Scientist: The target is a MerR family transcriptional regulator from Staphylococcus: MAYTFTLKDIIEITGVTKRTLHYYDEIGLLVPDKNDKNYRVYKQQDLEKLQKILILKSFDFDIAKIKQYISYDNEQLRKLLSEQISKLDKKISDLQLIRRSVLLRS

The starting minibinder is: QESEEEKEKQIEEFANFFYKFLALIVESFMKKKKKKDDEEAIELLKDLTELFEANLLRFARVIEKKQQQ

Colleague: All the structures and binding effects here are predictions from modelled interfaces, not measurements.

Scientist: The first candidate puts arginine in place of the binder's Glu6 and phenylalanine in place of its Leu44. What's the effect on binding?

Colleague: Positive, as predicted, so both carry forward. Glu6 rests against the target's Met1 and Ala2, whereas arginine hydrogen-bonds to the Met1 backbone and reaches Tyr3. Position 44 touches target Phe59 either way. This candidate can't separate their contributions.

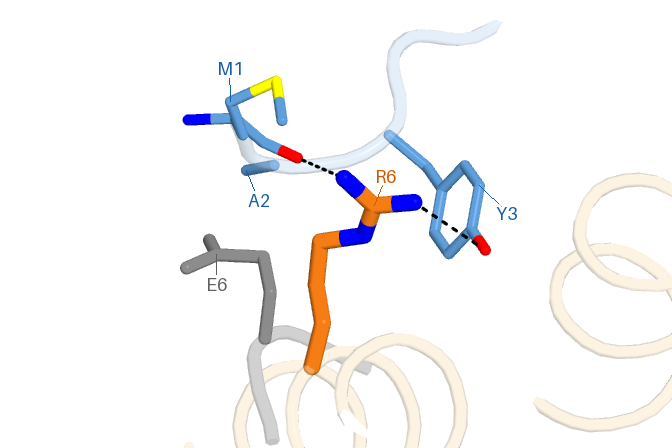
Arginine in place of Glu6 near Met1, Ala2 and Tyr3, with the old side chain gray, the new one orange and target residues blue. Each close-up shows one of several predicted models, with close polar atoms joined by dashes; some don't hold up in repeat predictions, and the text doesn't count them.

Scientist: How is the favourability of binding affected by aspartate in place of Glu27 and leucine in place of Phe29?

Colleague: It is essentially unaffected in the prediction, and neither is adopted. Both acids only graze the target's Arg78. Leucine retains the contact with target Ile85 but loses Phe59, suggesting that the ring's extra reach is dispensable here.

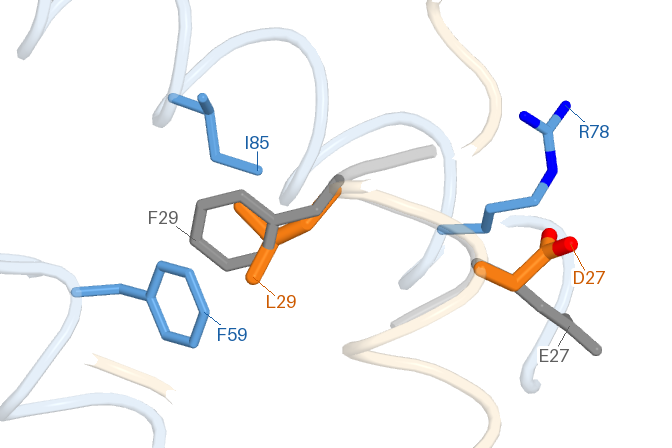
Leucine in place of Phe29 and aspartate in place of Glu27, with target Phe59, Arg78 and Ile85.

Scientist: Glutamate in place of Arg6 and methionine in place of Phe17: keep or toss?

Colleague: Toss; predicted binding worsens. Glutamate touches only the target's Met1, giving up the backbone hydrogen bond and Tyr3. Methionine still meets target Glu48 and adds Gln51. The looser hold on the target's N-terminus is a plausible cause, though methionine may contribute.

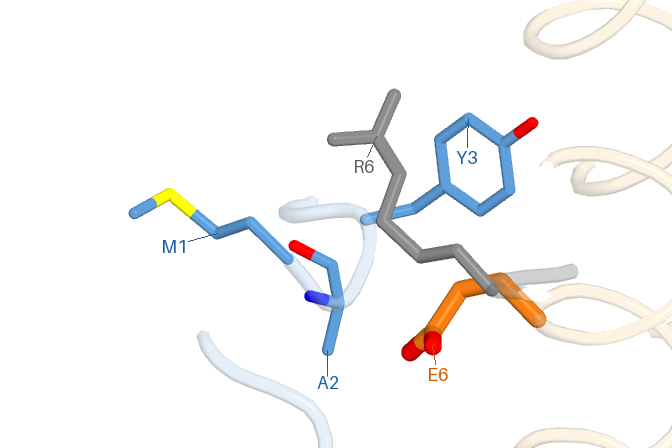
Glutamate in place of Arg6, with target Met1, Ala2 and Tyr3.

Scientist: What's the effect of leucine in place of both Arg6 and Phe44?

Colleague: Neutral by prediction, so the best design so far stands. Leu6 lies along the target's Met1, Ala2 and Tyr3 without a hydrogen bond, and Leu44 still meets target Phe59. This candidate differs from the start only at position 6, so the earlier gain may owe more to replacing glutamate than to arginine's charge.

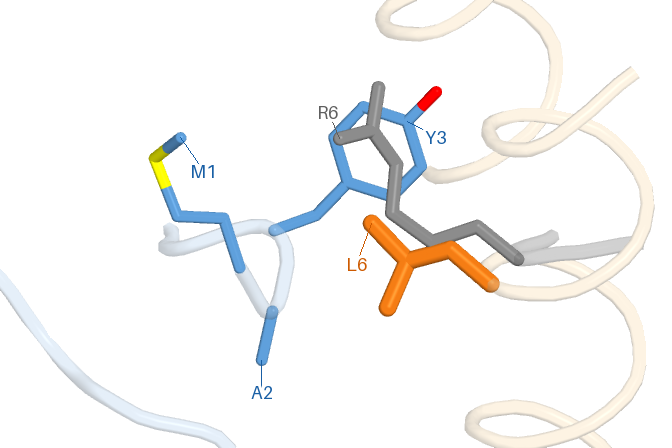
Leucine in place of Arg6, with target Met1, Ala2 and Tyr3.

Scientist: How does binding respond to tyrosine in place of Phe29, methionine in place of Phe52 and Arg58, and aspartate in place of Asn55?

Colleague: Its predicted favourability drops sharply, and the binder has no reliable placement. Previously, Phe29 met the target's Phe59 and Ile85, Phe52 met Gln51 and Ile55, and Arg58 met Ile13, which Asn55 grazed. A hydroxyl or a charge beside those greasy residues could be costly, but no replacement can be singled out.

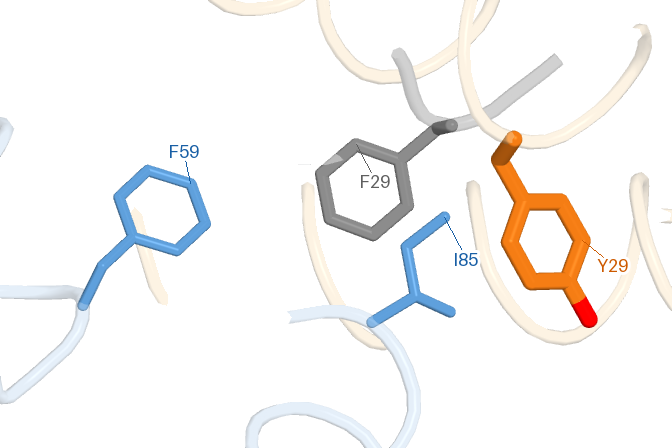
Tyrosine in place of Phe29, with target Phe59 and Ile85.

Scientist: Proline in place of Phe17 and tyrosine in place of Lys65: keep or toss?

Colleague: Toss; modelled binding weakens. Proline still touches the target's Glu48, but it lacks a backbone NH and tends to distort helices. Tyrosine forfeits Lys65's salt bridge to target Glu12. The binder's Gln10 also loses its hydrogen bond to the target's Tyr3 backbone, so several causes are possible.

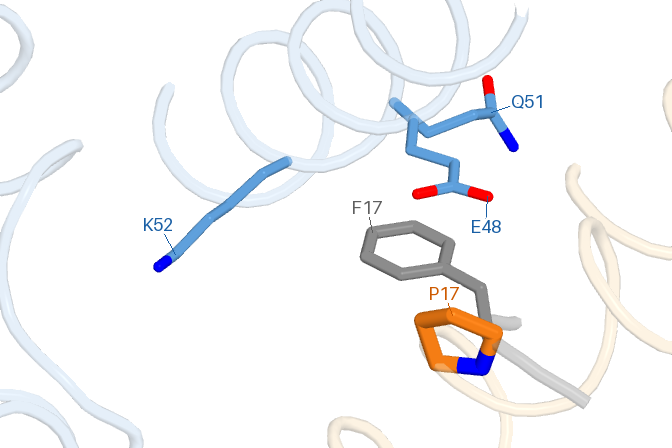
Proline in place of Phe17, with target Glu48, Gln51 and Lys52.

Scientist: What's the effect of arginine in place of both Glu13 and Asn55?

Colleague: Positive, the prediction says, and both join the best design so far. Glu13 hardly reaches the target's Gln44 and Glu48, while arginine leans on Gln44 and forms a salt bridge with Glu48. Arg55 settles against target Thr14 and Gln51, which asparagine only brushed. Better charge pairing and longer reach could both help.

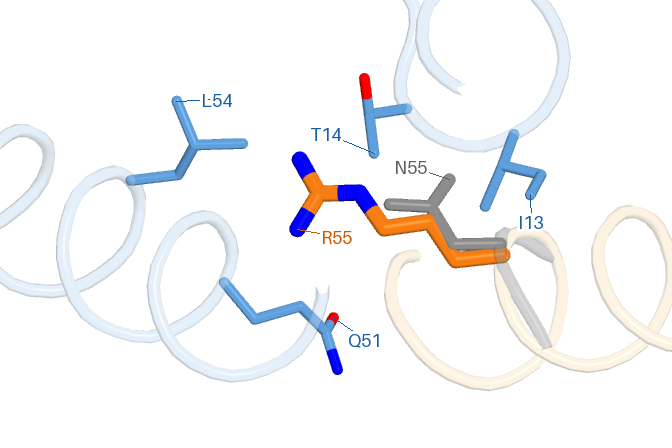
Arginine in place of Asn55, with target Ile13, Thr14, Gln51 and Leu54.

Scientist: What happens to favourability with isoleucine in place of Lys7 and tyrosine in place of Lys65?

Colleague: It goes down in the prediction. Isoleucine makes fuller contact with the target's Tyr3 than lysine did, but the binder's Arg6 loses that ring. Tyr65 again finds no lasting partner. Both candidates carrying it fare worse, which points toward the lost salt bridge with target Glu12 without proving it.

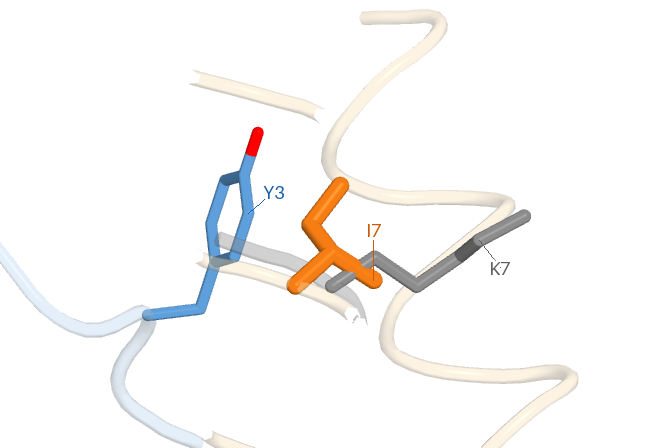
Isoleucine in place of Lys7, with target Tyr3.

Scientist: Tryptophan in place of Phe21, isoleucine in place of Phe29, tyrosine in place of Lys31 and threonine in place of Ile63: keep or toss?

Colleague: Toss; binding is expected to worsen. Tryptophan adds the target's Leu77 to Lys52 and Ile55, and Tyr31 removes a positive charge near target Arg78. However, Ile29 loses target Phe59 and Thr63 loses Tyr3. Leucine at 29 shed the same contact harmlessly, so I suspect the smaller, polar threonine or the bulky tryptophan.

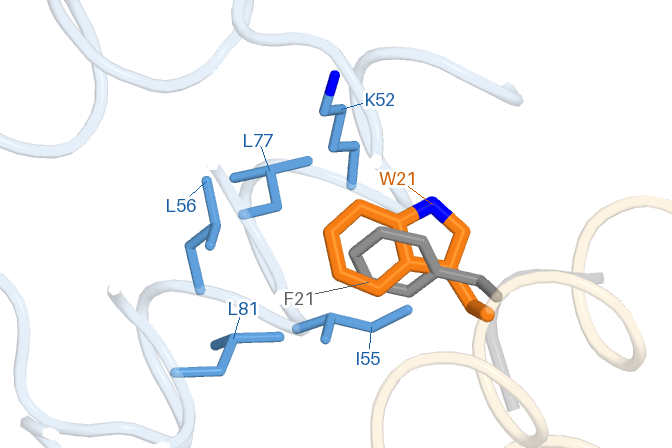
Tryptophan in place of Phe21, with target Lys52, Ile55, Leu56, Leu77 and Leu81.

Scientist: What's the effect of glutamate in place of Arg58 and valine in place of Gln67?

Colleague: Negative, as computed. Position 58 still touches the target's Ile13, and valine sits more closely against target Tyr3, so the contacts don't explain it well. One possibility is that glutamate is unwelcome near the target's acidic Glu12.

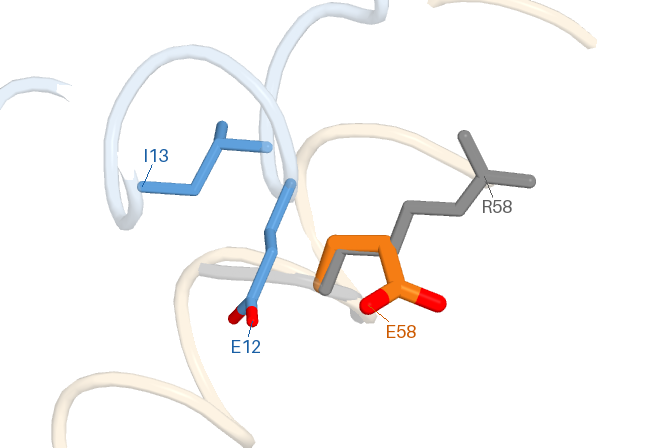
Glutamate in place of Arg58, with target Glu12 and Ile13.

Scientist: How is favourability affected by isoleucine in place of Arg13 and glutamate in place of Lys32?

Colleague: It is predicted to fall. Isoleucine gives up the salt bridge to the target's Glu48. Glu32 rests against target Ser82 and Ile85 but lacks lysine's hydrogen bond to Ser86. The binder's Gln10 also loses its bond to the target's Tyr3 backbone. Any of these polar losses might matter.

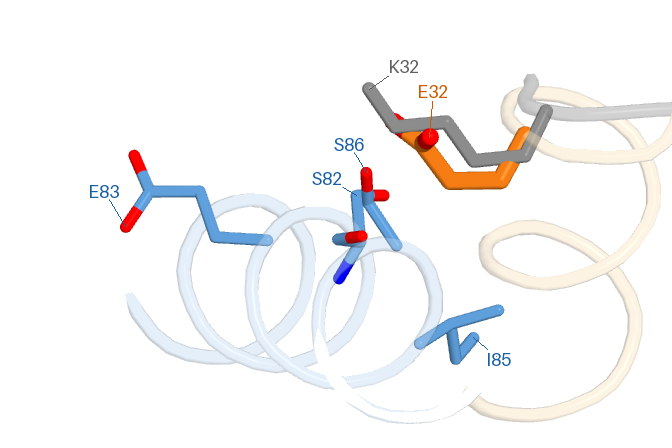
Glutamate in place of Lys32, with target Ser82, Glu83, Ile85 and Ser86.

Scientist: Lysine in place of both Arg6 and Ile63, glutamine in place of Lys32, and phenylalanine in place of Arg55: keep or toss?

Colleague: Toss; predicted binding is far worse, with no trustworthy arrangement of the complex. Ile63 had nestled against the target's Tyr3 and Phe5, where a charge would probably fit poorly. A rigid ring might also suit target Thr14 and Gln51 less than flexible Arg55 does. Both explanations are conjecture.

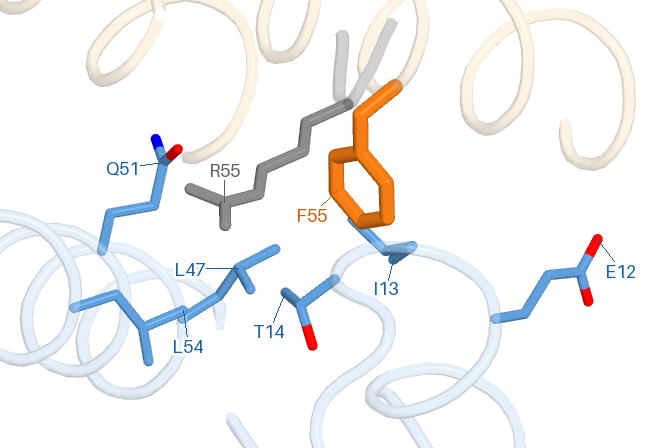
Phenylalanine in place of Arg55, laid onto the earlier design's pose, with target Ile13, Thr14, Leu47 and Gln51.

Scientist: What's the effect of aspartate in place of Lys31 and glutamate in place of Arg55?

Colleague: Neutral in the prediction, so neither is kept. Asp31 turns a like-charge encounter with the target's Arg78 into a salt bridge. Glu55 touches target Ile13 and Thr14 and hydrogen-bonds to Gln51. Unless the effects cancel, position 55 seems to need reach and polarity more than positive charge.

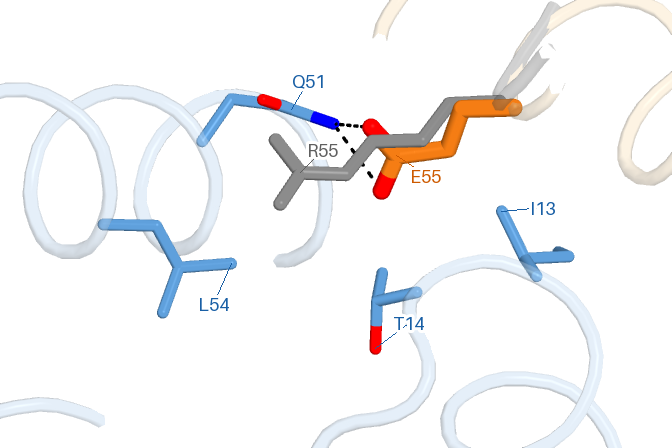
Glutamate in place of Arg55, with target Ile13, Thr14, Gln51 and Leu54.

Scientist: How does favourability change with lysine in place of Ser3, alanine in place of Ile25 and Val26, and arginine in place of Lys65?

Colleague: It goes down, as modelled. Arg65 pairs with the target's Asp9 as well as Glu12, Ala25 still touches target Phe59, and Lys3 and Ala26 have no stable partners. The binder's Gln10 again loses its bond to the target's Tyr3 backbone. The alanines might weaken the binder's own core, but the cause is unclear.

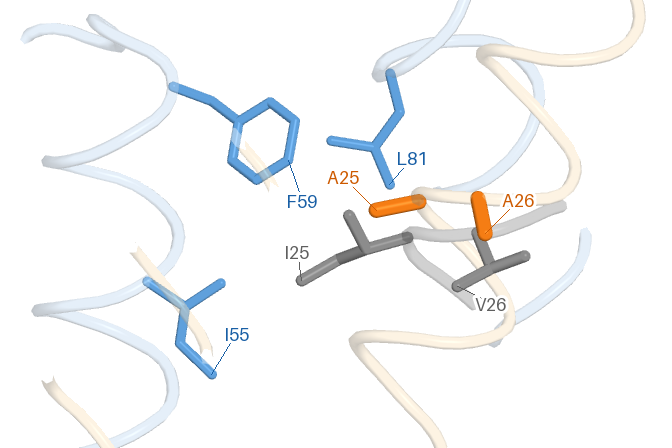
Alanine in place of Ile25 and Val26, with target Ile55, Phe59 and Leu81.

Scientist: Leucine in place of Phe21 and alanine in place of Ser28: keep or toss?

Colleague: Keep both; predicted binding improves. Leucine retains the target's Ile55 and trades Lys52 for Gln51. Alanine gives up serine's hydrogen bonds and sits against target Leu81 and Ser82. The binder's Phe17 and Phe18 now reach target Gln51, and its Ile25 reaches target Ile55. Perhaps the smaller side chains let the helix seat more snugly.

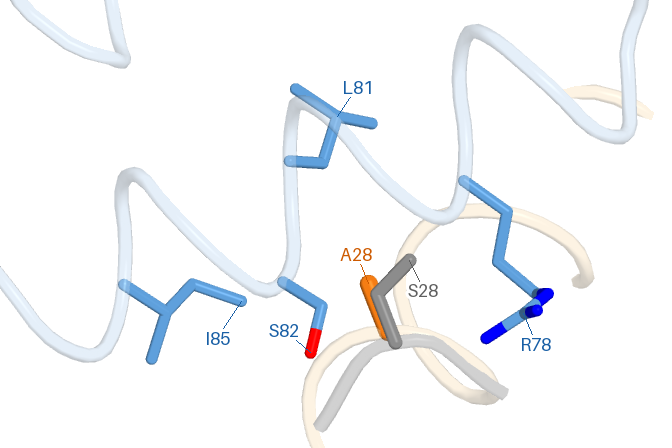
Alanine in place of Ser28, with target Arg78, Leu81, Ser82 and Ile85.

Scientist: What's the effect of valine in place of Leu48 and tryptophan in place of Gln67?

Colleague: Strongly negative, by prediction. Valine loses leucine's contact with the target's Ile55 and is less comfortable in a helix. Tryptophan lies against target Tyr3, which glutamine scarcely reached. A gap beside Ile55 could be responsible, although both candidates with a hydrophobic residue at 67 fare worse.

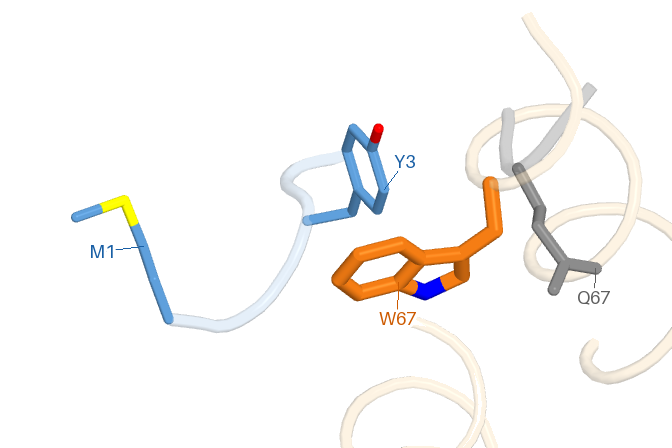
Tryptophan in place of Gln67, with target Met1 and Tyr3.

Scientist: How is favourability affected by threonine in place of Leu24 and leucine in place of Phe52?

Colleague: It is about the same as computed, and the best design so far stays. Threonine holds on to the target's Leu77 and Arg78 but loses Asn74. Leu52 touches target Gln51 instead of Ile55. Both positions appear to tolerate some trimming.

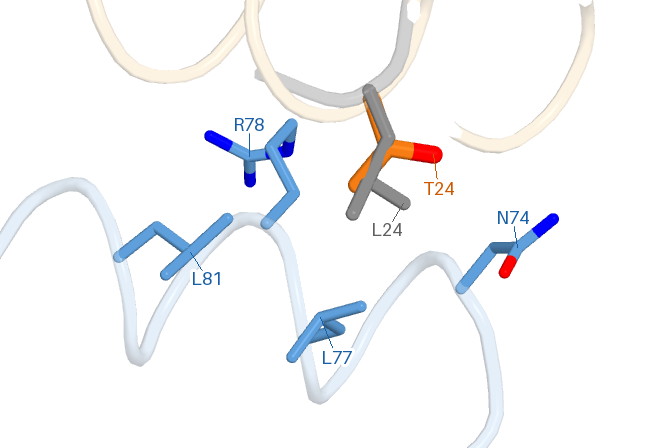
Threonine in place of Leu24, with target Asn74, Leu77, Arg78 and Leu81.

Scientist: Tyrosine in place of Arg6, lysine in place of Leu21, aspartate in place of Arg55 and methionine in place of Phe59: keep or toss?

Colleague: Toss; predicted binding is much worse, and the binder's position becomes uncertain. The binder's Phe59 had fitted among the target's Phe5, Ile13, Gln44 and Leu47, a site methionine may fill poorly. Lys21 would bring charge toward target Ile55, and Asp55 may be too short to bond with target Gln51. The blame can't be divided.

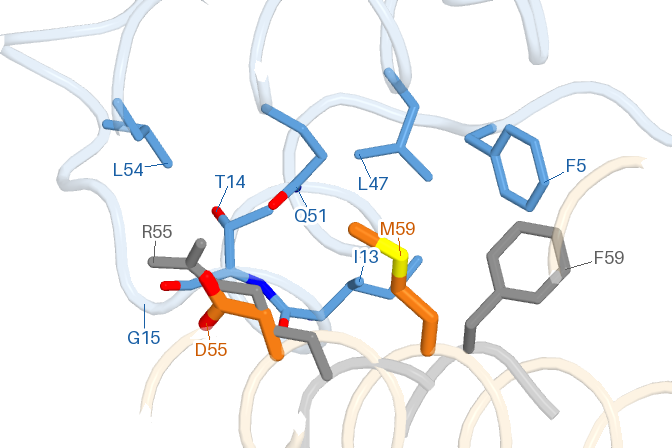
Methionine in place of Phe59 and aspartate in place of Arg55, laid onto the earlier design's pose, with target Phe5, Ile13, Thr14, Leu47 and Gln51.

Scientist: What's the effect of valine in place of Arg6, asparagine in place of Lys32, and alanine in place of Glu27 and Ile42?

Colleague: Positive in the prediction, and all are kept. Asparagine preserves lysine's hydrogen bond to the target's Ser86, bonds to the side chain and backbone of Ser82, and touches Ile85. Val6 retains only target Tyr3, Ala27 still meets target Arg78, and position 42 stays off the interface. The binder's Arg61 gains a salt bridge to target Glu12. Asparagine's network is an appealing explanation, but it isn't tested alone.

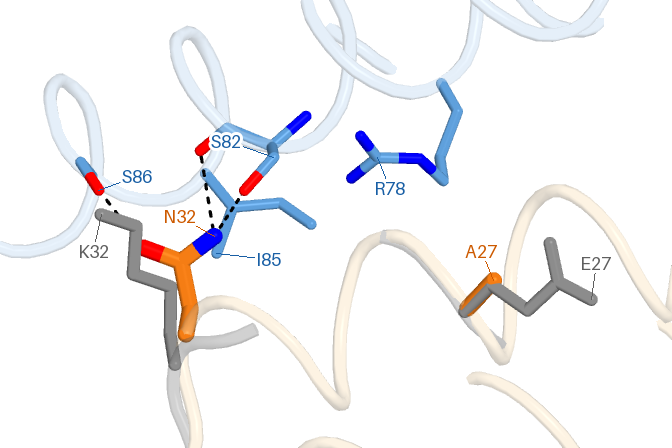
Asparagine in place of Lys32 and alanine in place of Glu27, with target Arg78, Ser82, Ile85 and Ser86.

Scientist: Which design comes out best overall?

Colleague: That one, with a confidently modelled interface and predicted binding far better than the start's. Its sequence is: QESEEVKEKQIERFANFFYKLLALIVAAFMKNKKKKDDEEAAEFLKDLTELFEARLLRFARVIEKKQQQ

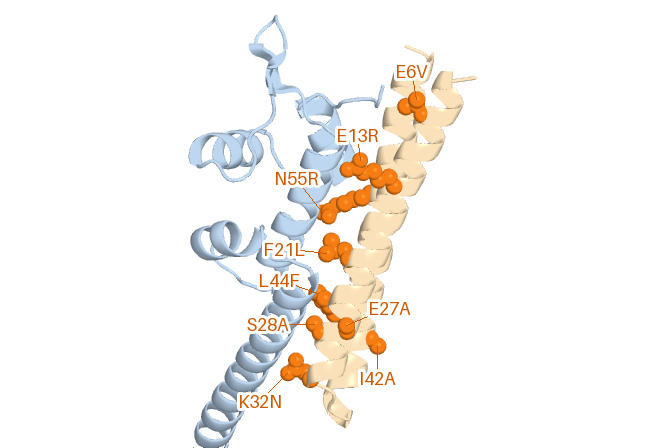
The final complex, with the target pale blue, the binder pale orange and side chains that differ from the start as orange spheres.

Scientist: So what does this target want from a binder?

Colleague: The predictions favour two helices carrying hydrophobic side chains. The binder's Phe14, Phe59, Val62 and Ile63 cover the target's Tyr3, Phe5, Ile13 and Leu47. Its Leu21, Ile25, Leu48 and Phe52 surround target Ile55, while its small Ala28 sits against target Leu81.

Around these, they favour matched polar groups: Gln10 bonding to the target's Tyr3 backbone and Gln44, Asn32 bonding to target Ser82 and Ser86, and a long polar residue at 55 reaching target Gln51. Positive side chains at binder positions 13, 61, 65 and 66 suit the target's Glu48, Glu12 and Asp9. Position 6 accepts arginine, leucine or valine, each touching target Tyr3.

Since the replacements come in groups, the warnings are tentative. The predictions favour avoiding glutamate at binder positions 6, 32 and 58, aspartate at 55, tyrosine at 65, proline within a helix, charged or polar residues at 21 and 63, and smaller ones at 48 and 59.